Q: The target is a phage tail tube protein from Comamonas, possibly a single domain of it. Its sequence is: MSVLTQGTEIFAMVPTVADPTIFEILRVACPTSFSPGDESSDDIDDTCLDETDTRSNIPGLITPGEASLEINTDPSTASHVRLFQLKKDREKLTWFIGWSDGKSQPAIDADEDLGFTLPSDRTWLVFKGAIGTFPFAFETNSVVKSAMTIKRSGALEWVRKSTTP

The starting design is an 83-residue minibinder: SYYNLIKETMKEMAPLLSEDLNMEIFFSMGRVVERAIEASGNGEVSVEDLRKEAEEVMKDMSPEDQEKFREFFKKYLEKLKNQ

The predicted pose of the binder on its target:
Amino acid sequence: MSVLTQGTEIFAMVPTVADPTIFEILRVACPTSFSPGDESSDDIDDTCLDETDTRSNIPGLITPGEASLEINTDPSTASHVRLFQLKKDREKLTWFIGWSDGKSQPAIDADEDLGFTLPSDRTWLVFKGAIGTFPFAFETNSVVKSAMTIKRSGALEWVRKSTTP
Amino acid sequence: SYYNLIKETMKEMAPLLSEDLNMEIFFSMGRVVERAIEASGNGEVSVEDLRKEAEEVMKDMSPEDQEKFREFFKKYLEKLKNQ
């Protein structure tokens, strides 16, 4: 199920091309769908029905989920070019989903432990992850779509919009 | 447009290429077209400028990837002439 509503924006904190020790905020152009993903339940194995084996998984064992991000992929779009480079580099990024309840962007802040600040006038979903796949899907009208996967690491963090300035 | 022609060419060529190479060629051709448009100064792209920029982009590719890129580029130029 797509969770993108009109006005939702997707950003990542990425190293700059010129100096990988310096970070910037990349805004993803033309996102069409986003899902943060769920915990994986595919660890259950049914290969031995008459005995317990080492492949049995304990219910409740948590592994990081996989998010998905669909874009209308375009070779002229700088953010799409950069995302492909970051996929090839297997770069673990911090991702920000800005809810439609605001229009602000994340800000780089080298003085913060995490390296960024989030404006309080918008609801955010924040997580870390690296792009895993970046495939093509072709539509009948020459539209190219990519439903990329993001292998999340760590927890999803919700940061609610503040009602006080 | 020159960028839409990349998408059309990729639609035909993608089954003949690996997934990783598909994406590399797709975005490399985008850079070729962008640089050729910049070189033209008026947005009308010459085949000579496209070839020059294609050679520059291929410098970062393996010899095997260069061969596949040249196949793609040849198909792209054929489609451009038929427009």
């Amino acid at each position: 199920m797509s969770v993108l509503t009109q006005g939702t924006e997707i950003f990542a904190m990425v190293p700059t091309v010129a100096d990988p020790t310096i970070f910037e905020i990349l805004r993803v152009a033309c996102p069409t769908s986003f899902s943060p993903g769920d915990e994986s339940s595919d660890d259950i194995d049914d290969t031995c029905l008459d005995e317990t084996d080492t492949r049995s998984n304990i219910p409740g064992l948590i592994t990081p989920g996989e998010a998905s991000l669909e874009i209308n992929t375009d070779p002229s779009t700088a953010s799409h070019v950069r995302l492909f480079q970051l996929k090839k580099d297997r770069e673990k990024l911090t991702w920000f989903i800005g809810w439609s309840d605001g229009k602000s962007q994340p800000a780089i802040d080298a003085d913060e432990d995490l390296g960024f600040t989030l404006p309080s006038d918008r609801t955010w979903l924040v997580f870390k992850g690296a792009i895993g796949t970046f495939p093509f899907a072709f539509e009948t009208n020459s539209v190219v779509k990519s439903a990329m996967t993001i292998k999340r690491s760590g927890a999803l963090e919700w940061v609610r919009k503040s009602t006080t300035p | 447009s020159y960028y839409n022609l990349i998408k059309e060419t990729m639609k035909e060529m993608a089954p003949l290429l690996s997934e990783d190479l598909n994406m590399e060629i797709f975005f490399s051709m985008g850079r070729v077209v962008e640089r050729a448009i910049e070189a033209s100064g008026n947005g009308e792209v010459s085949v000579e400028d496209l070839r020059k920029e294609a050679e520059e982009v291929m410098k970062d590719m393996s010899p095997e990837d260069q061969e596949k890129f040249r196949e793609f580029f040849k198909k792209y130029l054929e489609k451009l002439k038929n427009q």

How does it sit on the target?

A: All structures and binding effects here come from computation, not from laboratory measurement. The binder mainly uses its first two helices. On helix 1, Tyr3 and Ile6 meet the target's Ser76 and Pro75, Lys7 forms a salt bridge with its Asp74, and Met10, Lys11 and Ala14 gather around its Phe138. On helix 2, Met23, Phe26 and Phe27 cover a largely hydrophobic patch that includes the target's Pro75, Val81, Phe84, Phe134 and Phe136. The binder's Asp20 and Glu24 pair with the target's Lys87 and Lys88.

Q: With that design as the baseline, is predicted binding diminished in the E8Q+E19S+E24Y variant?

A: Yes, diminished. The binder's Tyr24 lies against the target's Phe84 but gives up the salt bridge to Lys88. Ser19, in the binder's loop, only grazes the target's Phe134 and Pro135, and Gln8 loses a faint contact with its Ser142. The missing charge pair may outweigh the new aromatic contact, though no edit is tested alone.

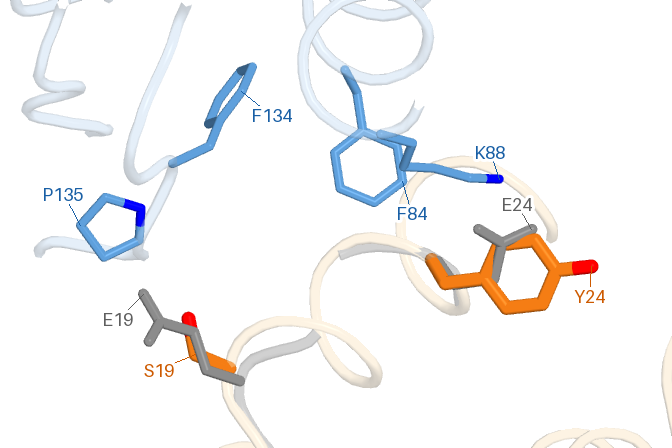
E24Y and E19S near the target's Phe84, Lys88, Phe134 and Pro135, with old side chains gray, new ones orange and target residues blue. These views use one predicted model apiece and draw its polar contacts as dashes; only those that persist from model to model count as bonds in the text.

Q: What is the predicted binding consequence of K11D+D20A+F26M?

A: Greatly reduced predicted binding, with no reliable placement of the binder. In the baseline, Lys11 rests on the target's Phe138, Asp20 pairs with its Lys87, and Phe26 covers its Thr73, Asp74, Pro75 and Phe136. The variant reverses one charge, removes another and replaces a ring with a flexible chain; any of these could contribute.

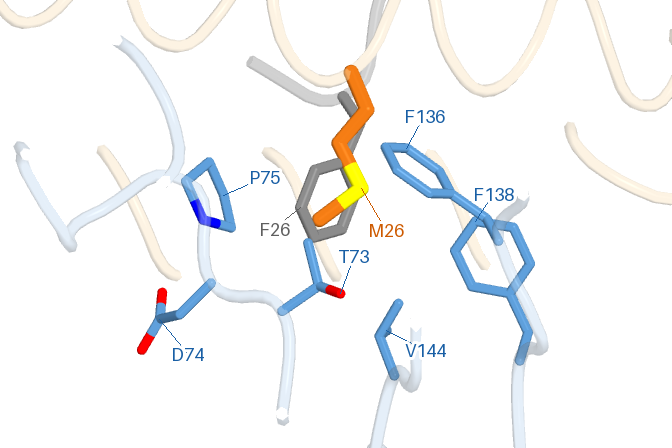
F26M beside the target's Thr73, Asp74, Pro75 and Phe136.

Q: Could M23F+F27L boost predicted binding?

A: No, it is predicted to reduce binding sharply, and the arrangement of the complex becomes uncertain. Both positions are on helix 2 and share the target's Phe84, with Phe27 also reaching its Thr73, Pro75, His80 and Val81. A rigid ring may crowd position 23, or leucine may underfill position 27. Staying hydrophobic is apparently not enough.

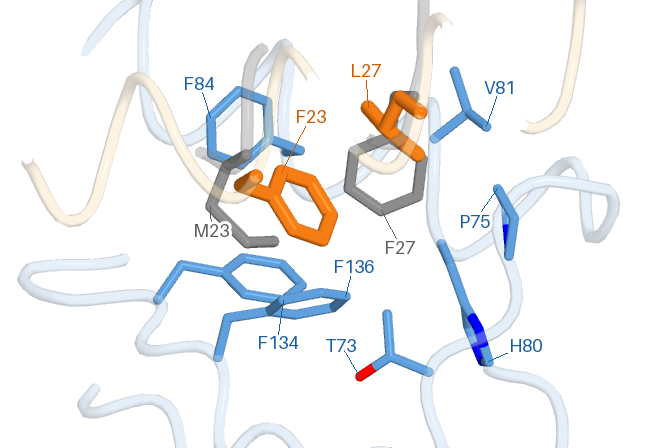
F27L and M23F among the target's Pro75, Val81, Phe84, Phe134 and Phe136.

Q: Does Y3R+E8A+M23I show enhanced predicted affinity over the baseline?

A: No, it is much diminished, and no dependable binding mode emerges. Tyr3 ordinarily touches the target's Ser76, Glu8 skims its Ser142, and Met23 lies among its Phe84, Phe134 and Phe136. Isoleucine branches close to the backbone and may fit there poorly, but the helix 1 edits could also be responsible.

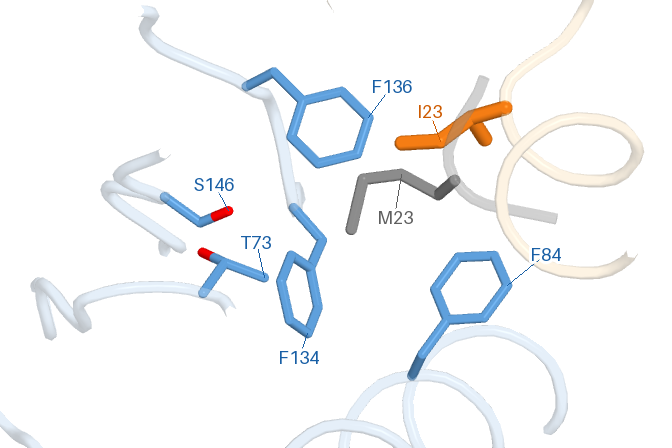
M23I, overlaid on the baseline's pose, near the target's Phe84, Phe134 and Phe136.

Q: Does K7Y weaken predicted binding?

A: Yes, it does, and the binder's position becomes doubtful. Lys7 on helix 1 lays its chain against the target's Val144 and offers its positive charge to Asp74. Tyrosine is neutral and broader, so the lost salt bridge and altered shape are plausible causes.

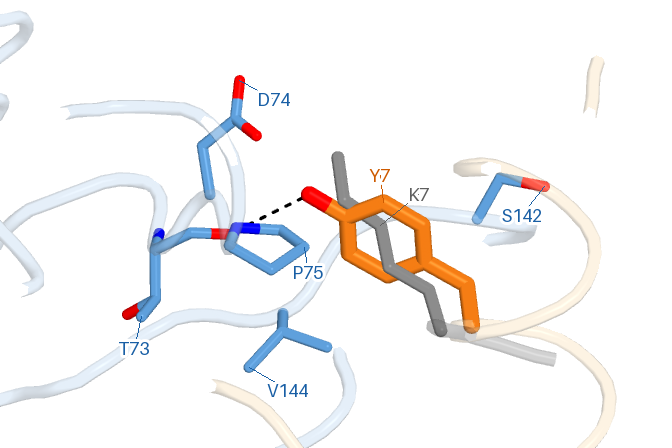
K7Y near the target's Asp74, Pro75 and Val144.

Q: How would you summarise the effect of M23A?

A: Enhanced predicted binding, so this becomes the baseline. Ala23 still touches the target's Phe84 and Phe136, though no longer Phe134. Elsewhere, the binder's Lys11 gains contact with the target's Glu139 and a hydrogen bond to the backbone of Ser142, Asn22 shifts from the target's Phe136 to Phe138, and the Asp20 salt bridge disappears. A smaller side chain seems to let the binder settle differently, which matters more than the contacts surrendered.

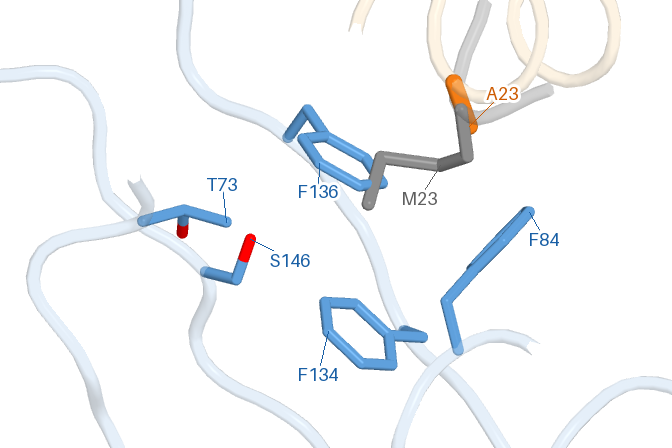
M23A facing the target's Phe84, Phe134 and Phe136.

Q: Might E24R+F26M+F27Y strengthen predicted binding?

A: No, it is expected to weaken binding greatly, and the model cannot place the binder with confidence. Arg24 puts a positive charge where glutamate pairs with the target's Lys88. Met26 removes a ring from the target's Pro75 and Phe136, while Tyr27 adds a hydroxyl to the ring that meets its Val81 and Phe84. Each is a possible liability.

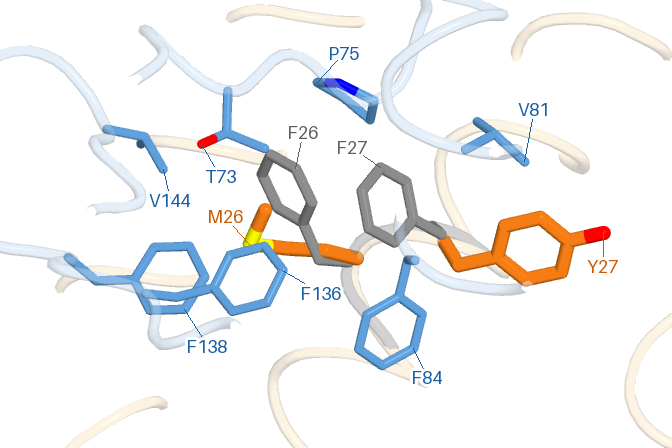
F27Y and F26M, overlaid on the baseline's pose, near the target's Pro75, Val81, Phe84 and Phe136.

Q: Is A14M+N22Q+A23P predicted to bind more tightly than the baseline?

A: Yes, and all three edits carry forward. Met14 keeps alanine's contact with the target's Phe138, Gln22 leaves that residue and brushes Phe136, and Pro23 retains the target's Phe84 and Phe136. Proline is compact and often suits the start of a helix, so it may steady helix 2. The contacts do not explain the gain, however: the binder's Lys11 loses the target's Glu139 and Ser142, and Phe26 loses its Phe138.

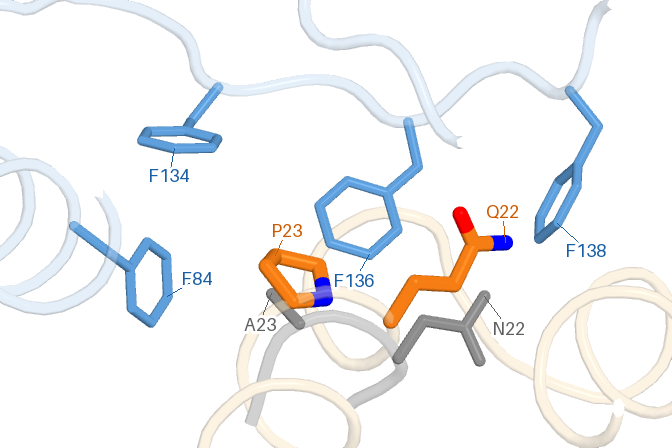
A23P and N22Q beside the target's Phe84, Phe134, Phe136 and Phe138.

Q: Is predicted binding diminished by F26L?

A: Yes, diminished. Leu26 holds on to the target's Pro75 and Phe136 but no longer reaches Thr73, Asp74 or Val144. The binder's Lys7 also stops nestling against the target's Asp74. This single edit suggests that the site needs the breadth of the phenyl ring, which may also support the neighbouring lysine.

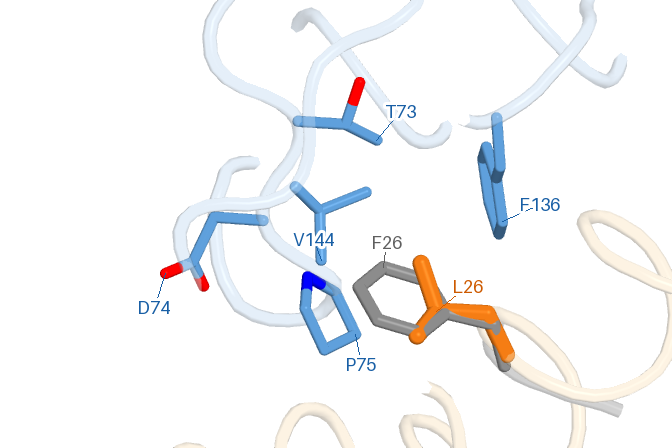
F26L among the target's Thr73, Asp74, Pro75, Phe136 and Val144.

Q: What does R35N do to predicted binding?

A: It leaves it essentially unaltered, and the baseline stands. Position 35 lies farther along helix 2, where neither arginine nor asparagine makes lasting contact with the target. Removing this charge appears to matter little.

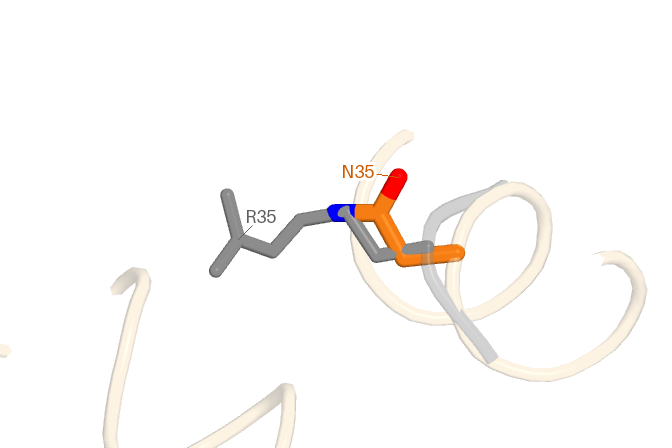
R35N on the binder, with no target residue near enough to show.

Q: Could L5I+K75L boost predicted binding?

A: No, binding is expected to stay about level, and neither edit is kept. The binder's positions 5, on helix 1, and 75, on helix 4, stay clear of the target before and after. The added hydrophobic surface has nothing on the target to cover.

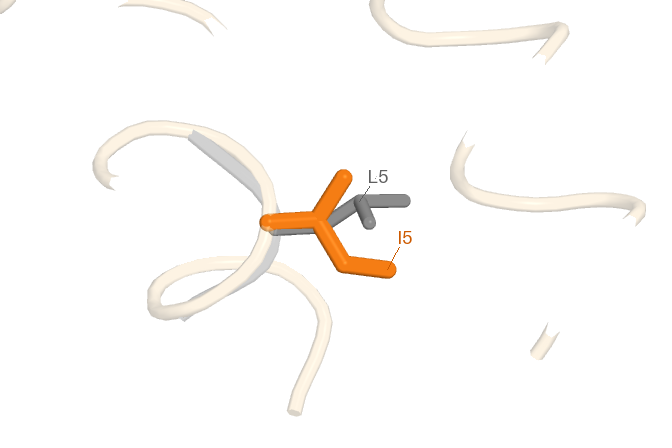
L5I on the binder, with no target residue close by.

Q: Does E8T+M14A show enhanced predicted affinity over the baseline?

A: Yes, enhanced, and it becomes the new baseline. Where Glu8 only skims the target's Ser142, Thr8 hydrogen-bonds to it. Position 14 returns to alanine and still touches the target's Phe138, while the binder's Lys11 gains a hydrogen bond to the backbone of the target's Glu139. Shorter side chains may let helix 1 fit this edge more closely, although the two edits cannot be credited separately.

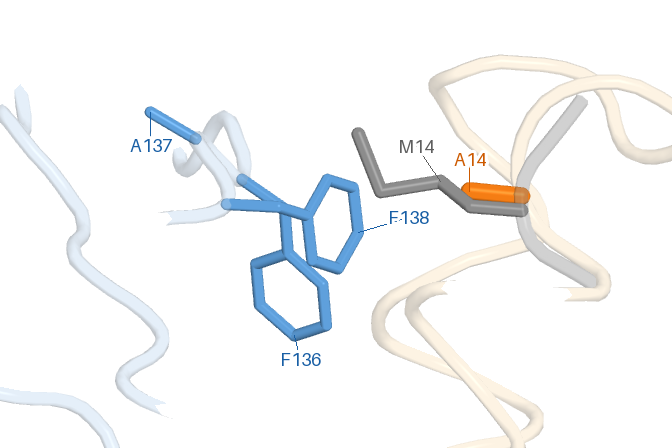
M14A near the target's Phe136, Ala137 and Phe138.

Q: Does predicted binding fall with T8Y?

A: Yes, steeply, and the binder has no trustworthy docked position. Thr8 makes its hydrogen bond to the target's Ser142 at short range. Tyrosine also has a hydroxyl, but at the far end of a large ring, so it probably cannot reproduce that bond and may crowd the target's loop.

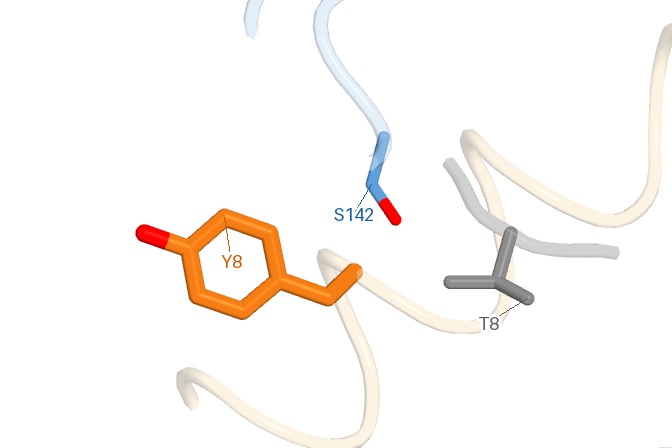
T8Y, overlaid on the baseline's pose, beside the target's Ser142.

Q: What is the predicted consequence of M10Y+K11F+F27L?

A: Greatly reduced computed binding, with the placement unresolved. Met10 normally fits against the target's Phe136 and Phe138, where tyrosine may be too rigid. Phe11 cannot offer lysine's side-chain hydrogen bond to the target's Glu139 backbone, and Leu27 offers less surface to its Val81 and Phe84. Their separate costs are unknown.

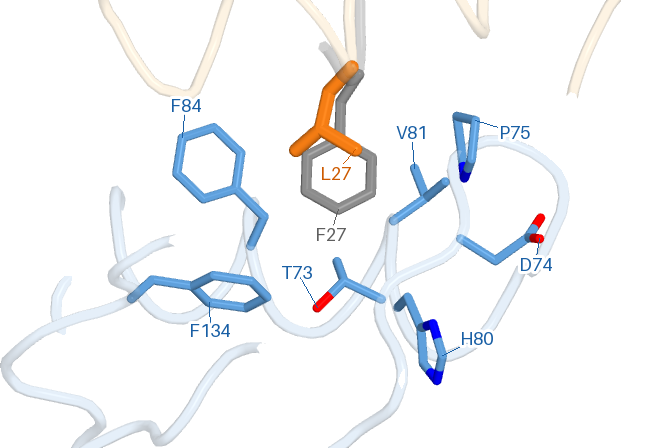
F27L, overlaid on the baseline's pose, near the target's Pro75, His80, Val81 and Phe84.

Q: Could K7W improve predicted binding?

A: No, it is predicted to reduce binding by a large margin. Trp7 lies against the target's Ser142, Val143 and Val144, abandoning Pro75 and the salt bridge with Asp74. The binder's Thr8 also loses its hydrogen bond to the target's Ser142. Together with the tyrosine result, this suggests that aromatic bulk cannot replace a slender, positive side chain here.

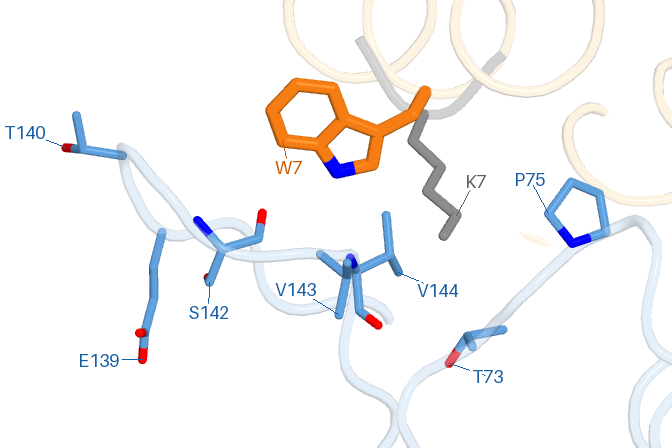
K7W near the target's Pro75, Ser142, Val143 and Val144.

Q: Is predicted affinity higher for Y3M+E24Q+F27L than for the baseline?

A: No, far lower, and the modelled complex is unreliable. Met3 removes a ring from the target's Pro75 and Ser76, Gln24 lacks the charge to pair with its Lys88, and Leu27 shrinks the side chain against its Val81 and Phe84. Every variant containing F27L fares badly, which casts suspicion on it, but it always comes with other edits.

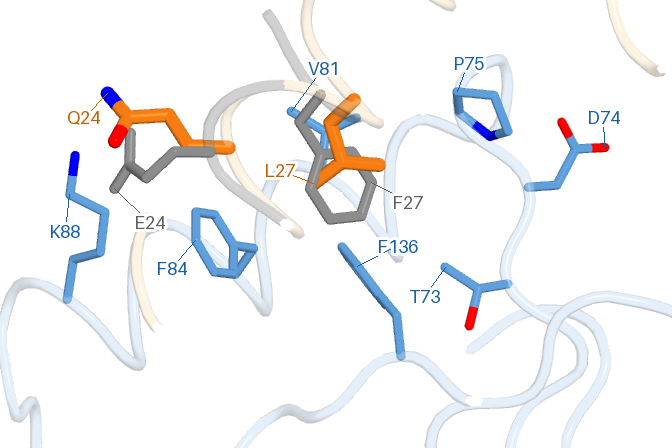
F27L and E24Q near the target's Pro75, Val81, Phe84 and Lys88.

Q: Is predicted binding diminished in the K11R variant?

A: No, it is about the same, and the baseline keeps lysine. Arg11 likewise leans on the target's Phe138 and hydrogen-bonds to its Glu139 backbone. Both residues have a long chain ending in a positively charged donor, which seems to be what this spot suits.

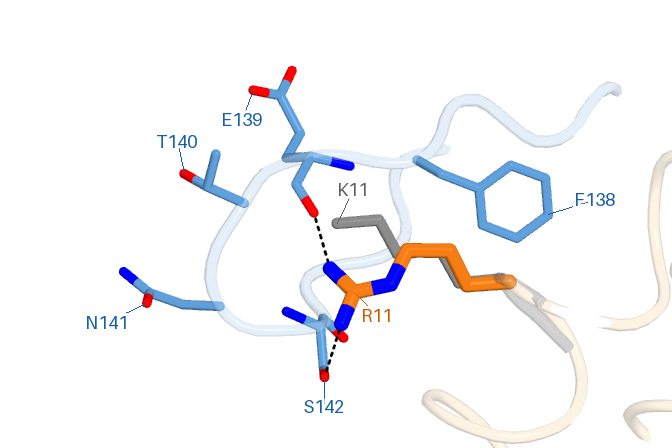
K11R beside the target's Phe138 and Glu139.

Q: How would you summarise T8E+K11I?

A: Reduced predicted binding. Glu8 loses threonine's hydrogen bond to the target's Ser142. Ile11 touches the target's Phe138 and Ser142, but its side chain cannot bond to the Glu139 backbone. Nonpolar contact apparently fails to make up for the lost hydrogen bonds, though each edit's share is unclear.

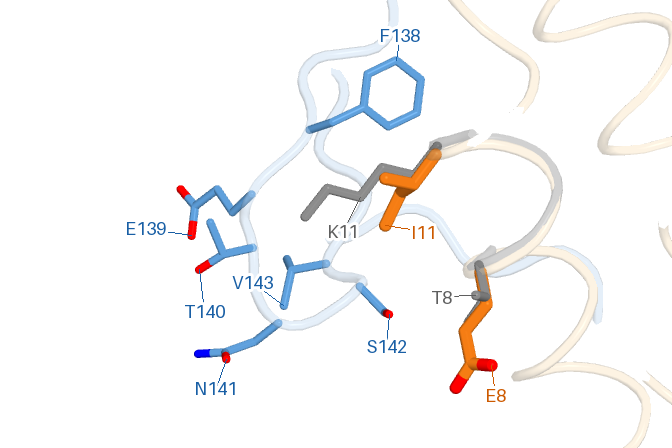
K11I and T8E near the target's Phe138, Glu139 and Ser142.

Q: Which design is best overall?

A: The baseline reached with E8T+M14A. It differs from the start by E8T+N22Q+M23P, has far better predicted binding, and its interface is modelled with confidence. Its sequence is: SYYNLIKTTMKEMAPLLSEDLQPEIFFSMGRVVERAIEASGNGEVSVEDLRKEAEEVMKDMSPEDQEKFREFFKKYLEKLKNQ

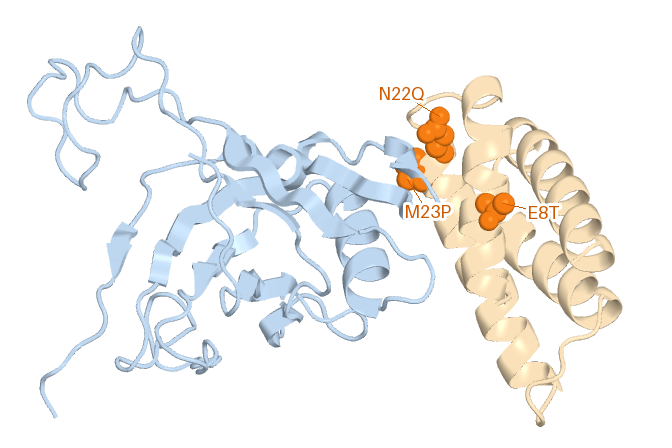
The final complex, with the target pale blue, the binder pale orange and side chains that differ from the start as orange spheres.

Q: What does this target want from a binder?

A: The predictions favor a close-fitting hydrophobic centre with well-placed polar groups around it. On helix 2, they favor phenylalanine at 26, over the target's Pro75 and Phe136, and probably at 27, against its Val81 and Phe84. Position 23 does well with something compact, alanine or proline. On helix 1, Tyr3 and Ile6 cover the target's Pro75, and Met10 and Ala14 meet its Phe138, though these are less well tested.

Around that centre, the predictions favor Lys7 for the target's Asp74, a short hydrogen-bonding residue such as threonine at 8 for its Ser142, and lysine or arginine at 11 for its Phe138 and Glu139 backbone. Glu24, paired with the target's Lys88, also looks worth keeping, on evidence from combined edits only.

They argue against aromatic bulk at 7 or 8, shrinking the rings at 26 or 27, and trading salt bridges or hydrogen bonds for nonpolar contact. The edits away from the interface, at binder positions 5, 35 and 75, make little predicted difference.